# Changing a nanobody against UPF0235 protein NE0395

The target was the betaproteobacterial UPF0235 protein NE0395: MSWYSFGNDRSLLILKLYVQPGARQTEAVGICGEELKIKLAALPVDGKANRALTEFLAKRFNVPRKNITLKRGEQSRHKVVEVCQSSNGPEVLFSEMRAE

The starting binder was this nanobody, numbered sequentially along its chain: EVQLVESGGGLVQPGGSLRLSCAASGRIYEIIREAWYRQAPGKGRELVAGIFISDKEKYADSVKGRFTISRDNAKNTLYLQMNSLRPEDTAVYYCAANVIYVVDYSSDESEIEYYWGQGTLVTVSS

Backbone model:
Amino acid sequence: MSWYSFGNDRSLLILKLYVQPGARQTEAVGICGEELKIKLAALPVDGKANRALTEFLAKRFNVPRKNITLKRGEQSRHKVVEVCQSSNGPEVLFSEMRAE
Amino acid sequence: EVQLVESGGGLVQPGGSLRLSCAASGRIYEIIREAWYRQAPGKGRELVAGIFISDKEKYADSVKGRFTISRDNAKNTLYLQMNSLRPEDTAVYYCAANVIYVVDYSSDESEIEYYWGQGTLVTVSS
Repeated sequence: MSWYSFGNDRSLLILKLYVQPGARQTEAVGICGEELKIKLAALPVDGKANRALTEFLAKRFNVPRKNITLKRGEQSRHKVVEVCQSSNGPEVLFSEMRAE
Repeated sequence: EVQLVESGGGLVQPGGSLRLSCAASGRIYEIIREAWYRQAPGKGRELVAGIFISDKEKYADSVKGRFTISRDNAKNTLYLQMNSLRPEDTAVYYCAANVIYVVDYSSDESEIEYYWGQGTLVTVSS
């Protein structure tokens, strides 16, 4: 089972994430089991980590935050997130190739 | 470690065709994106064509309609079919990939890195 999948509707992307708050920058850093491990630039306090994750995903997938739904893991590092109506694929979670 | 090796370059006349190959080897968990870049003498390296894990394709305007990127997952090989070649296509062509590679199978440890091939020269000349 991959860390990402499309729902029956190809406009729905499902992500399985392992999220570690407290990083200097938000970035994908590898795979852990069936989850993409993301270091998140946010304090591990109340809803701040979840908001920062949602904002990061909305920006990368070029959708409004309302199109990002945290389906599981509101109080867990193990999260399942749905991305609706994005024309971008899961590759946008990774840094672009640098020309230099 | 992951290694990318290009082949298929050479000398061809204007209007001709070439097919470039990029064989990927090593402890690859997943390839997030792969691309062909080229660098003409005295110029910077530019994207020619890319293919993403989502199967989306991307082409530079200068090659659209003439070049086709494709991938054989069974052979872990990226291809660039170049048709209707022009003198301005002359360059060293590089394969590049963004890879999730396996550090240690027993500990389920992986990392994300970018890899470049050594390049293959394509010369389009009479």

Every structure and binding outcome below was predicted from a computer model of the interface, and none was measured.

## Candidate 1

The binder received lysine in place of Ser54 in CDR2 and tryptophan in place of Ser110 in CDR3. The serines had hydrogen-bonded to target Glu91 and the backbone of target Ile31, respectively. The candidate ranked far worse than the start and was dropped. No reliable binding pose emerged. Either larger side chain might have crowded the interface.

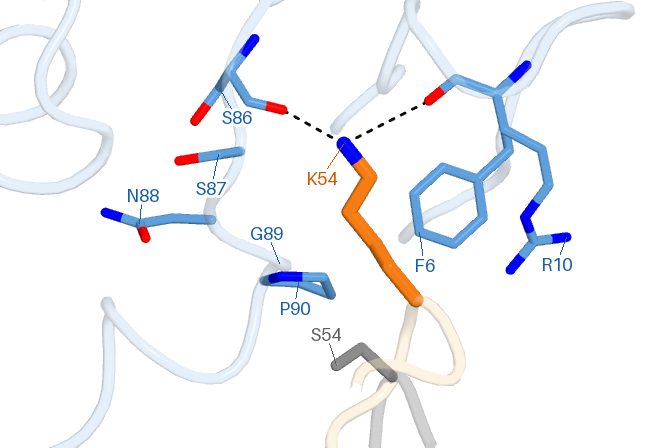
Lysine (new, orange) in place of binder Ser54 (old, gray), with target residues including Phe6, Arg10 and Ser87 in blue. Only one of the repeated predictions is pictured each time, with dashes for its possible hydrogen bonds; the text counts only contacts that most of the models share.

## Candidate 2

CDR3 took leucine in place of Ser110 and phenylalanine in place of Glu111. The serine had bonded to the backbone of target Ile31, while the glutamate only grazed target Val29. The calculation disfavored the pair, and neither was kept. Leu110 rested against target Val29, and Phe111 made a backbone-to-backbone hydrogen bond with it. The binder also shifted and its Tyr114 lost a bond to target Glu96, so the local gains may have come at a cost elsewhere.

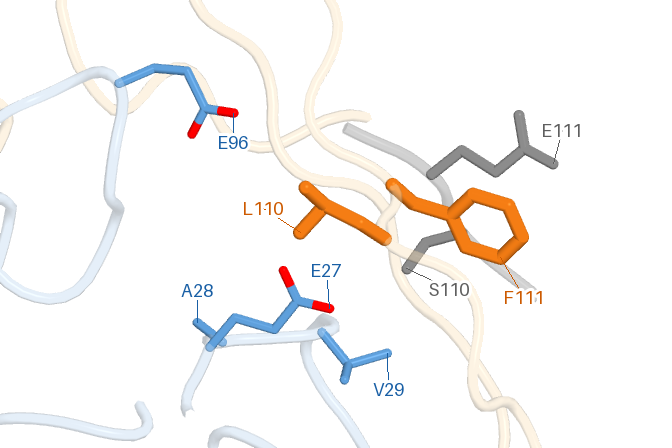
Leucine and phenylalanine in place of binder Ser110 and Glu111 near target Val29, with the old binder overlaid on the new pose.

## Candidate 3

The only change was arginine in place of Ser54, a hydrogen-bond partner of target Glu91. A large predicted loss left the start as the working design. Again the binder could not be placed with confidence. A positive charge might seem to suit a glutamate, but the arginine and lysine candidates together suggested too little room for a long side chain.

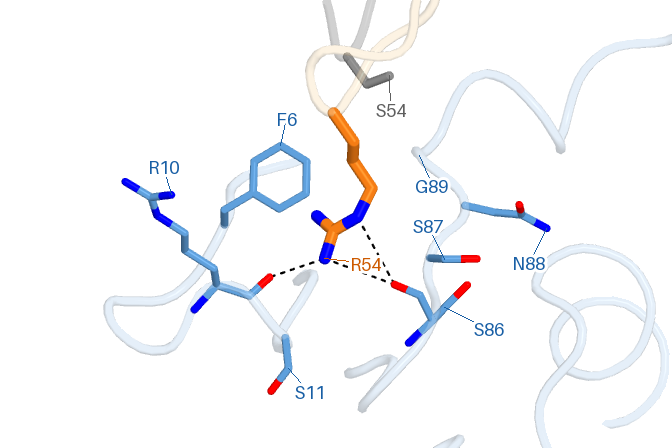
Arginine in place of binder Ser54, near target Phe6, Arg10 and Ser87.

## Candidate 4

Next came serine in place of Phe52, a CDR2 residue whose ring lay against target Glu91. This ranked better and became the working design. Ser52 kept the contact and added a hydrogen bond, a hydroxyl probably suiting the carboxylate better than a nonpolar ring. Binder Arg33 also gained a salt bridge to target Glu96, although some CDR3 contacts were lost.

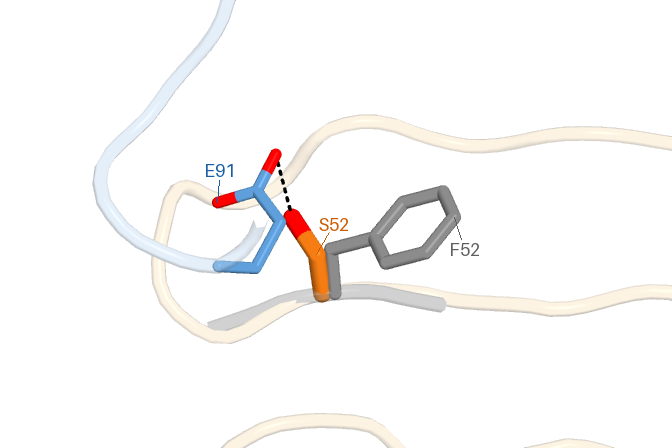
Serine in place of binder Phe52, beside target Glu91.

## Candidate 5

This candidate carried lysine in place of Tyr114 in CDR3. The tyrosine had packed against target Met97 and bonded to the target backbone at Ser95 and Glu96. The change was strongly disfavored and discarded. Lys114 found no lasting partner, and binder Arg33 lost its bonds to the target backbone at Glu91 and Phe94. Losing one anchor may have loosened another.

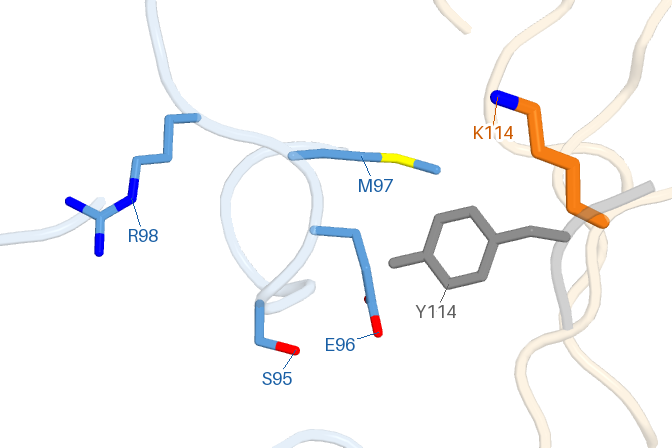
Lysine in place of binder Tyr114, with target Ser95 through Arg98.

## Candidate 6

CDR3 received tyrosine in place of Ile100 and alanine in place of Ser110. The isoleucine had nestled against target Gly30, Ile31 and Phe94, and the serine by now bonded to the backbone of target Ala28. The pair was predicted to be highly deleterious and was dropped. No dependable pose was found. Tyrosine may have overfilled a hydrophobic site, but its effect could not be separated from the alanine's.

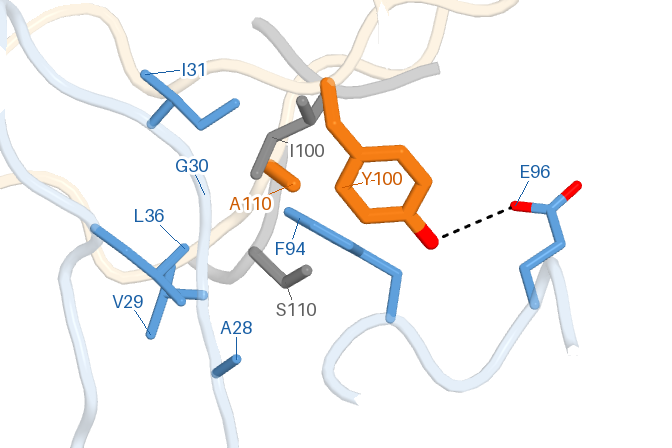
Tyrosine and alanine in place of binder Ile100 and Ser110, near target Ala28, Ile31 and Phe94.

## Candidate 7

Arginine in place of Ile112 altered a CDR3 position that touched target Ala28 and Phe94. It ranked worse, so isoleucine stayed. Arg112 formed a salt bridge with target Glu96, but the binder moved, losing hydrogen bonds from its Glu30 to target Trp3 and from its Arg33 to target Glu91. The charge pair apparently did not repay the lost packing and bonds.

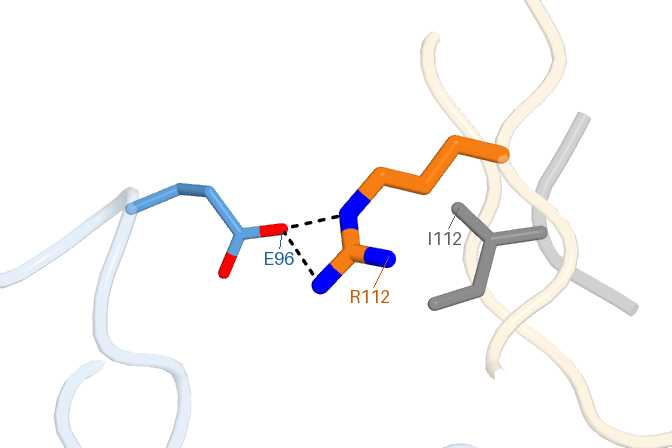
Arginine in place of binder Ile112 near target Glu96, with the old binder overlaid on the new pose.

## Candidate 8

The binder took aspartate in place of Tyr114, which had contacted target Met97 and the target backbone at Ser95 and Glu96. The result was a predicted gain, and aspartate joined Ser52 in the working design. Asp114 kept the Met97 contact but not the hydrogen bonds, so the contacts did not explain the gain. Attraction to nearby target Arg98 was one possibility.

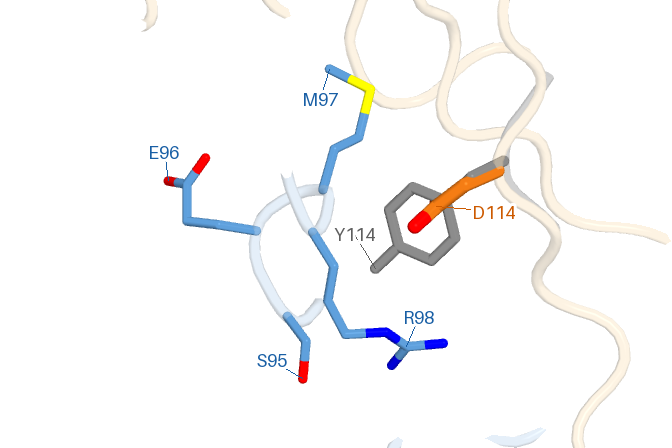
Aspartate in place of binder Tyr114, with target Ser95 through Arg98.

## Candidate 9

Phenylalanine in place of Val102 came with tyrosine in place of Asp114, both in CDR3. The valine had only brushed target Ile31, and the aspartate lay against target Met97. The calculation disfavored this candidate, and it was set aside. Phe102 packed against Ile31 and Tyr114 against Met97, while binder Tyr29 lost its own Ile31 contact. Undoing the previous change probably contributed, leaving the phenylalanine's effect unclear.

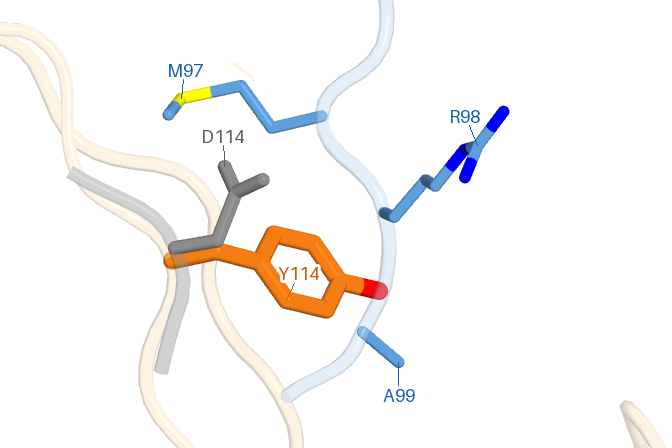
Tyrosine in place of binder Asp114, near target Met97, Arg98 and Ala99.

## Candidate 10

Here CDR3 had isoleucine in place of Tyr105, which had touched target Tyr18, Cys32 and His78 and hydrogen-bonded to target Glu35. The change was predicted to be neutral and was not adopted. Ile105 retained the Tyr18 and Cys32 contacts and a bond from its backbone to target Lys37. The ring and hydroxyl therefore seemed dispensable.

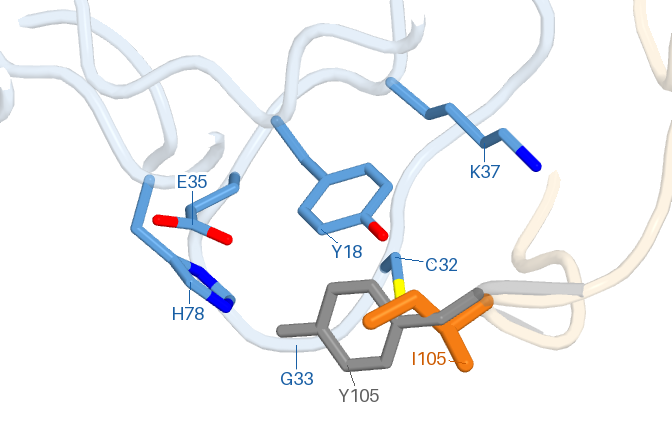
Isoleucine in place of binder Tyr105, among target Tyr18, Cys32, Glu35 and His78.

## Candidate 11

CDR2 took arginine in place of Lys56, which had hydrogen-bonded to target Asn88 and the backbone of target Ser87. The ranking hardly moved, and lysine remained. Arg56 kept the Ser87 bond and leaned on Asn88, so the two long, positive side chains probably did similar jobs.

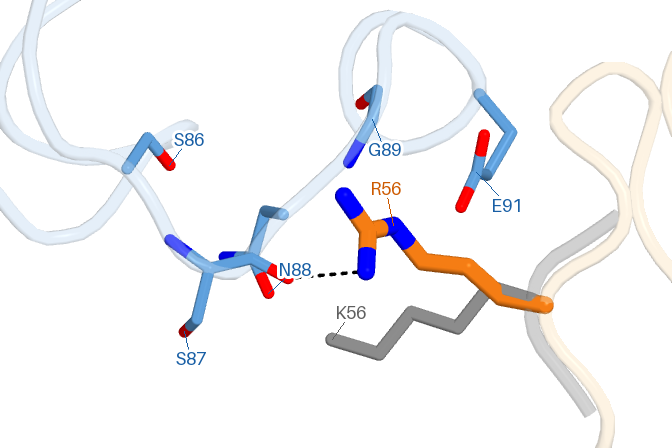
Arginine in place of binder Lys56, near target Ser87 and Asn88.

## Candidate 12

Glycine in place of Glu111 changed a CDR3 residue whose backbone bonded to that of target Val29. Neither gain nor loss was predicted, and the working design stood. Gly111 made the same bond, suggesting that this position contributed through its main chain.

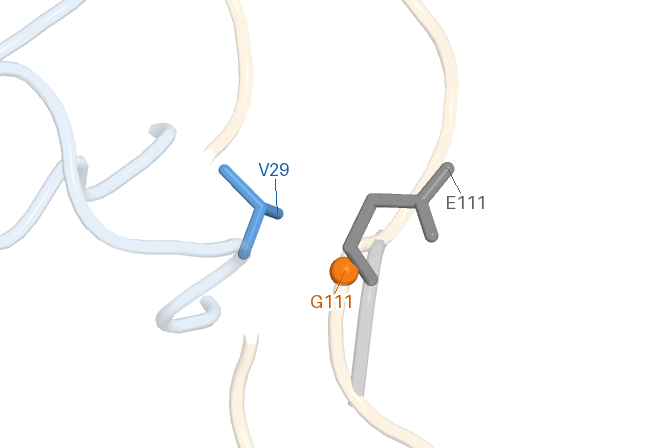
Glycine in place of binder Glu111, beside target Val29.

## Candidate 13

The next change was serine in place of Asp114, which rested on target Met97. This ranked far worse and was rejected. Ser114 held no stable contact, and the binder shifted, losing bonds to target Trp3 and Glu91. Serine and lysine both lost Met97, whereas tyrosine and aspartate kept it, so that contact may have helped to seat the binder.

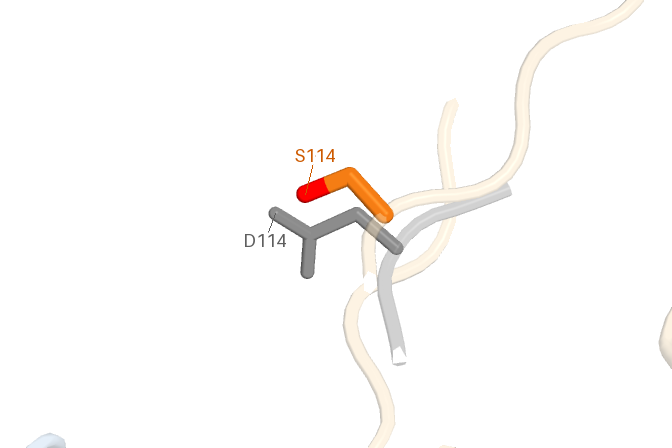
Serine in place of binder Asp114, with the old binder overlaid on the new pose.

## Candidate 14

CDR3 carried proline in place of Val103 and arginine in place of Ile112. The valine had touched target Val29 and Gly30 and paired its backbone with that of target Ile31, while the isoleucine met target Ala28 and Phe94. The predicted loss was large, and both changes were discarded. In a shifted pose, Pro103 scarcely reached target Cys32, and Arg112 again formed a salt bridge with target Glu96. Arginine alone had already been disfavored. Proline, which lacks an amide hydrogen, may have added to the cost by breaking the backbone pairing.

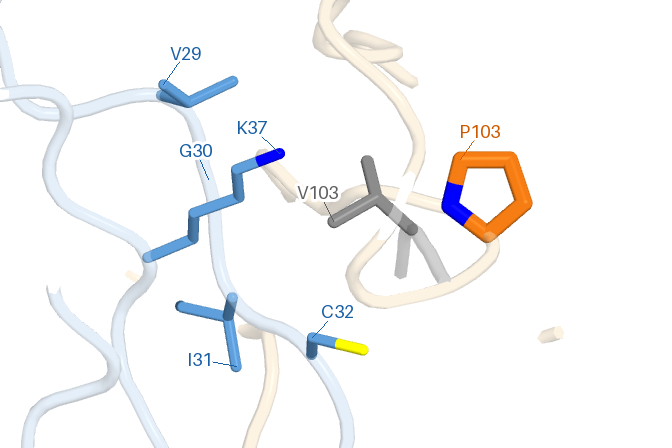
Proline in place of binder Val103, with target Val29 through Cys32 and Lys37.

## Candidate 15

Serine in place of Lys56 shortened the CDR2 side chain that bonded to target Ser87 and Asn88. The candidate ranked about level with the working design and was not kept. Ser56 only skimmed target Glu91, so the lysine's bonds apparently added little, perhaps because water could replace them.

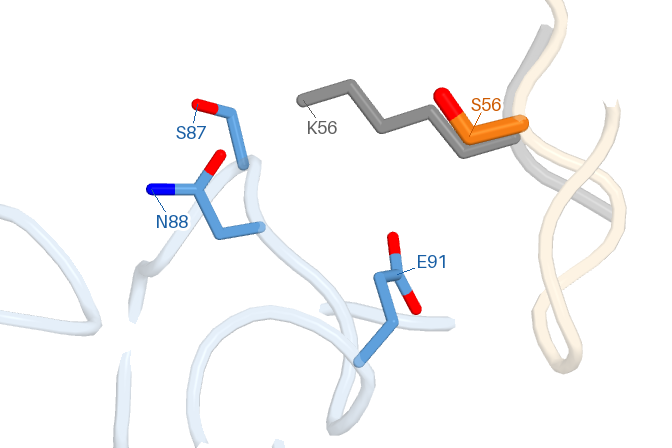
Serine in place of binder Lys56, near target Ser87, Asn88 and Glu91.

## Candidate 16

The binder received glutamine in place of Glu30 in CDR1 and lysine in place of Asn98 in CDR3. The glutamate had bonded to target Trp3 and touched target Ile31, and the asparagine lay against target Met97. The calculation favored the pair, and both were kept. Gln30 preserved the Trp3 bond, while Lys98 kept Met97 and added a hydrogen bond to target Ser95. Binder Tyr37 also reached Met97, and binder Asp114 bonded to the backbone of target Arg98. Fuller contact with the target's C-terminal tail may explain the gain, though neither change was tested alone.

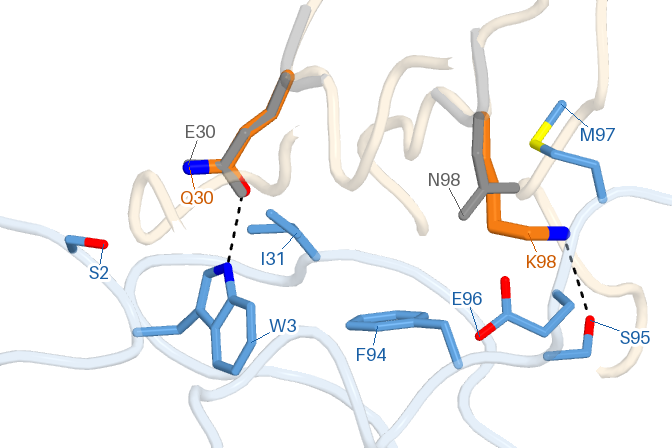
Glutamine and lysine in place of binder Glu30 and Asn98, near target Trp3, Ser95 and Met97.

## The best design and what the predictions favored

Candidate 16, carrying Gln30, Ser52, Lys98 and Asp114, was the best overall and ranked far better than the start: EVQLVESGGGLVQPGGSLRLSCAASGRIYQIIREAWYRQAPGKGRELVAGISISDKEKYADSVKGRFTISRDNAKNTLYLQMNSLRPEDTAVYYCAAKVIYVVDYSSDESEIEDYWGQGTLVTVSS

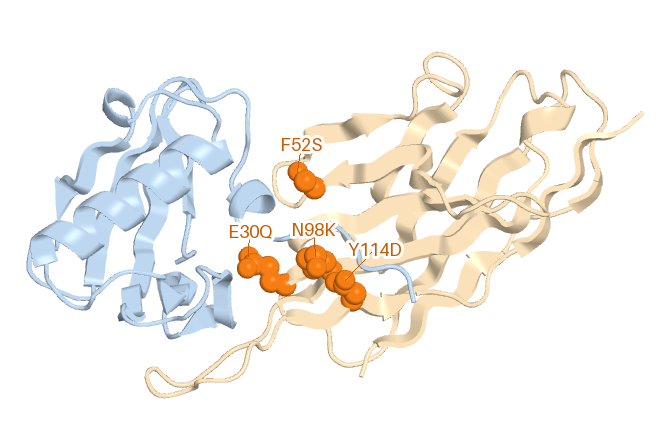
The final complex, with the target pale blue, the binder pale orange and side chains that differ from the start as orange spheres.

The predictions favored aliphatic side chains at binder positions 32, 100 and 112 around target Phe94, with CDR3 pairing its backbone with target Val29 and Ile31. Target Glu91 was best met by small hydroxyl side chains at binder positions 52 and 54. The target's tail was held by binder Arg33, Lys98 and Asp114, with aspartate the best residue tried at 114, while binder Gln30 supplied a hydrogen bond to target Trp3. Binder positions 56, 105 and 111 tolerated the changes tried.

The calculation argued against long, positive side chains at binder position 54, arginine at 112, and residues at 114 that let go of target Met97. Tyrosine at 100, proline at 103 and bulky residues at 110 also looked risky, although each was tried only alongside another change.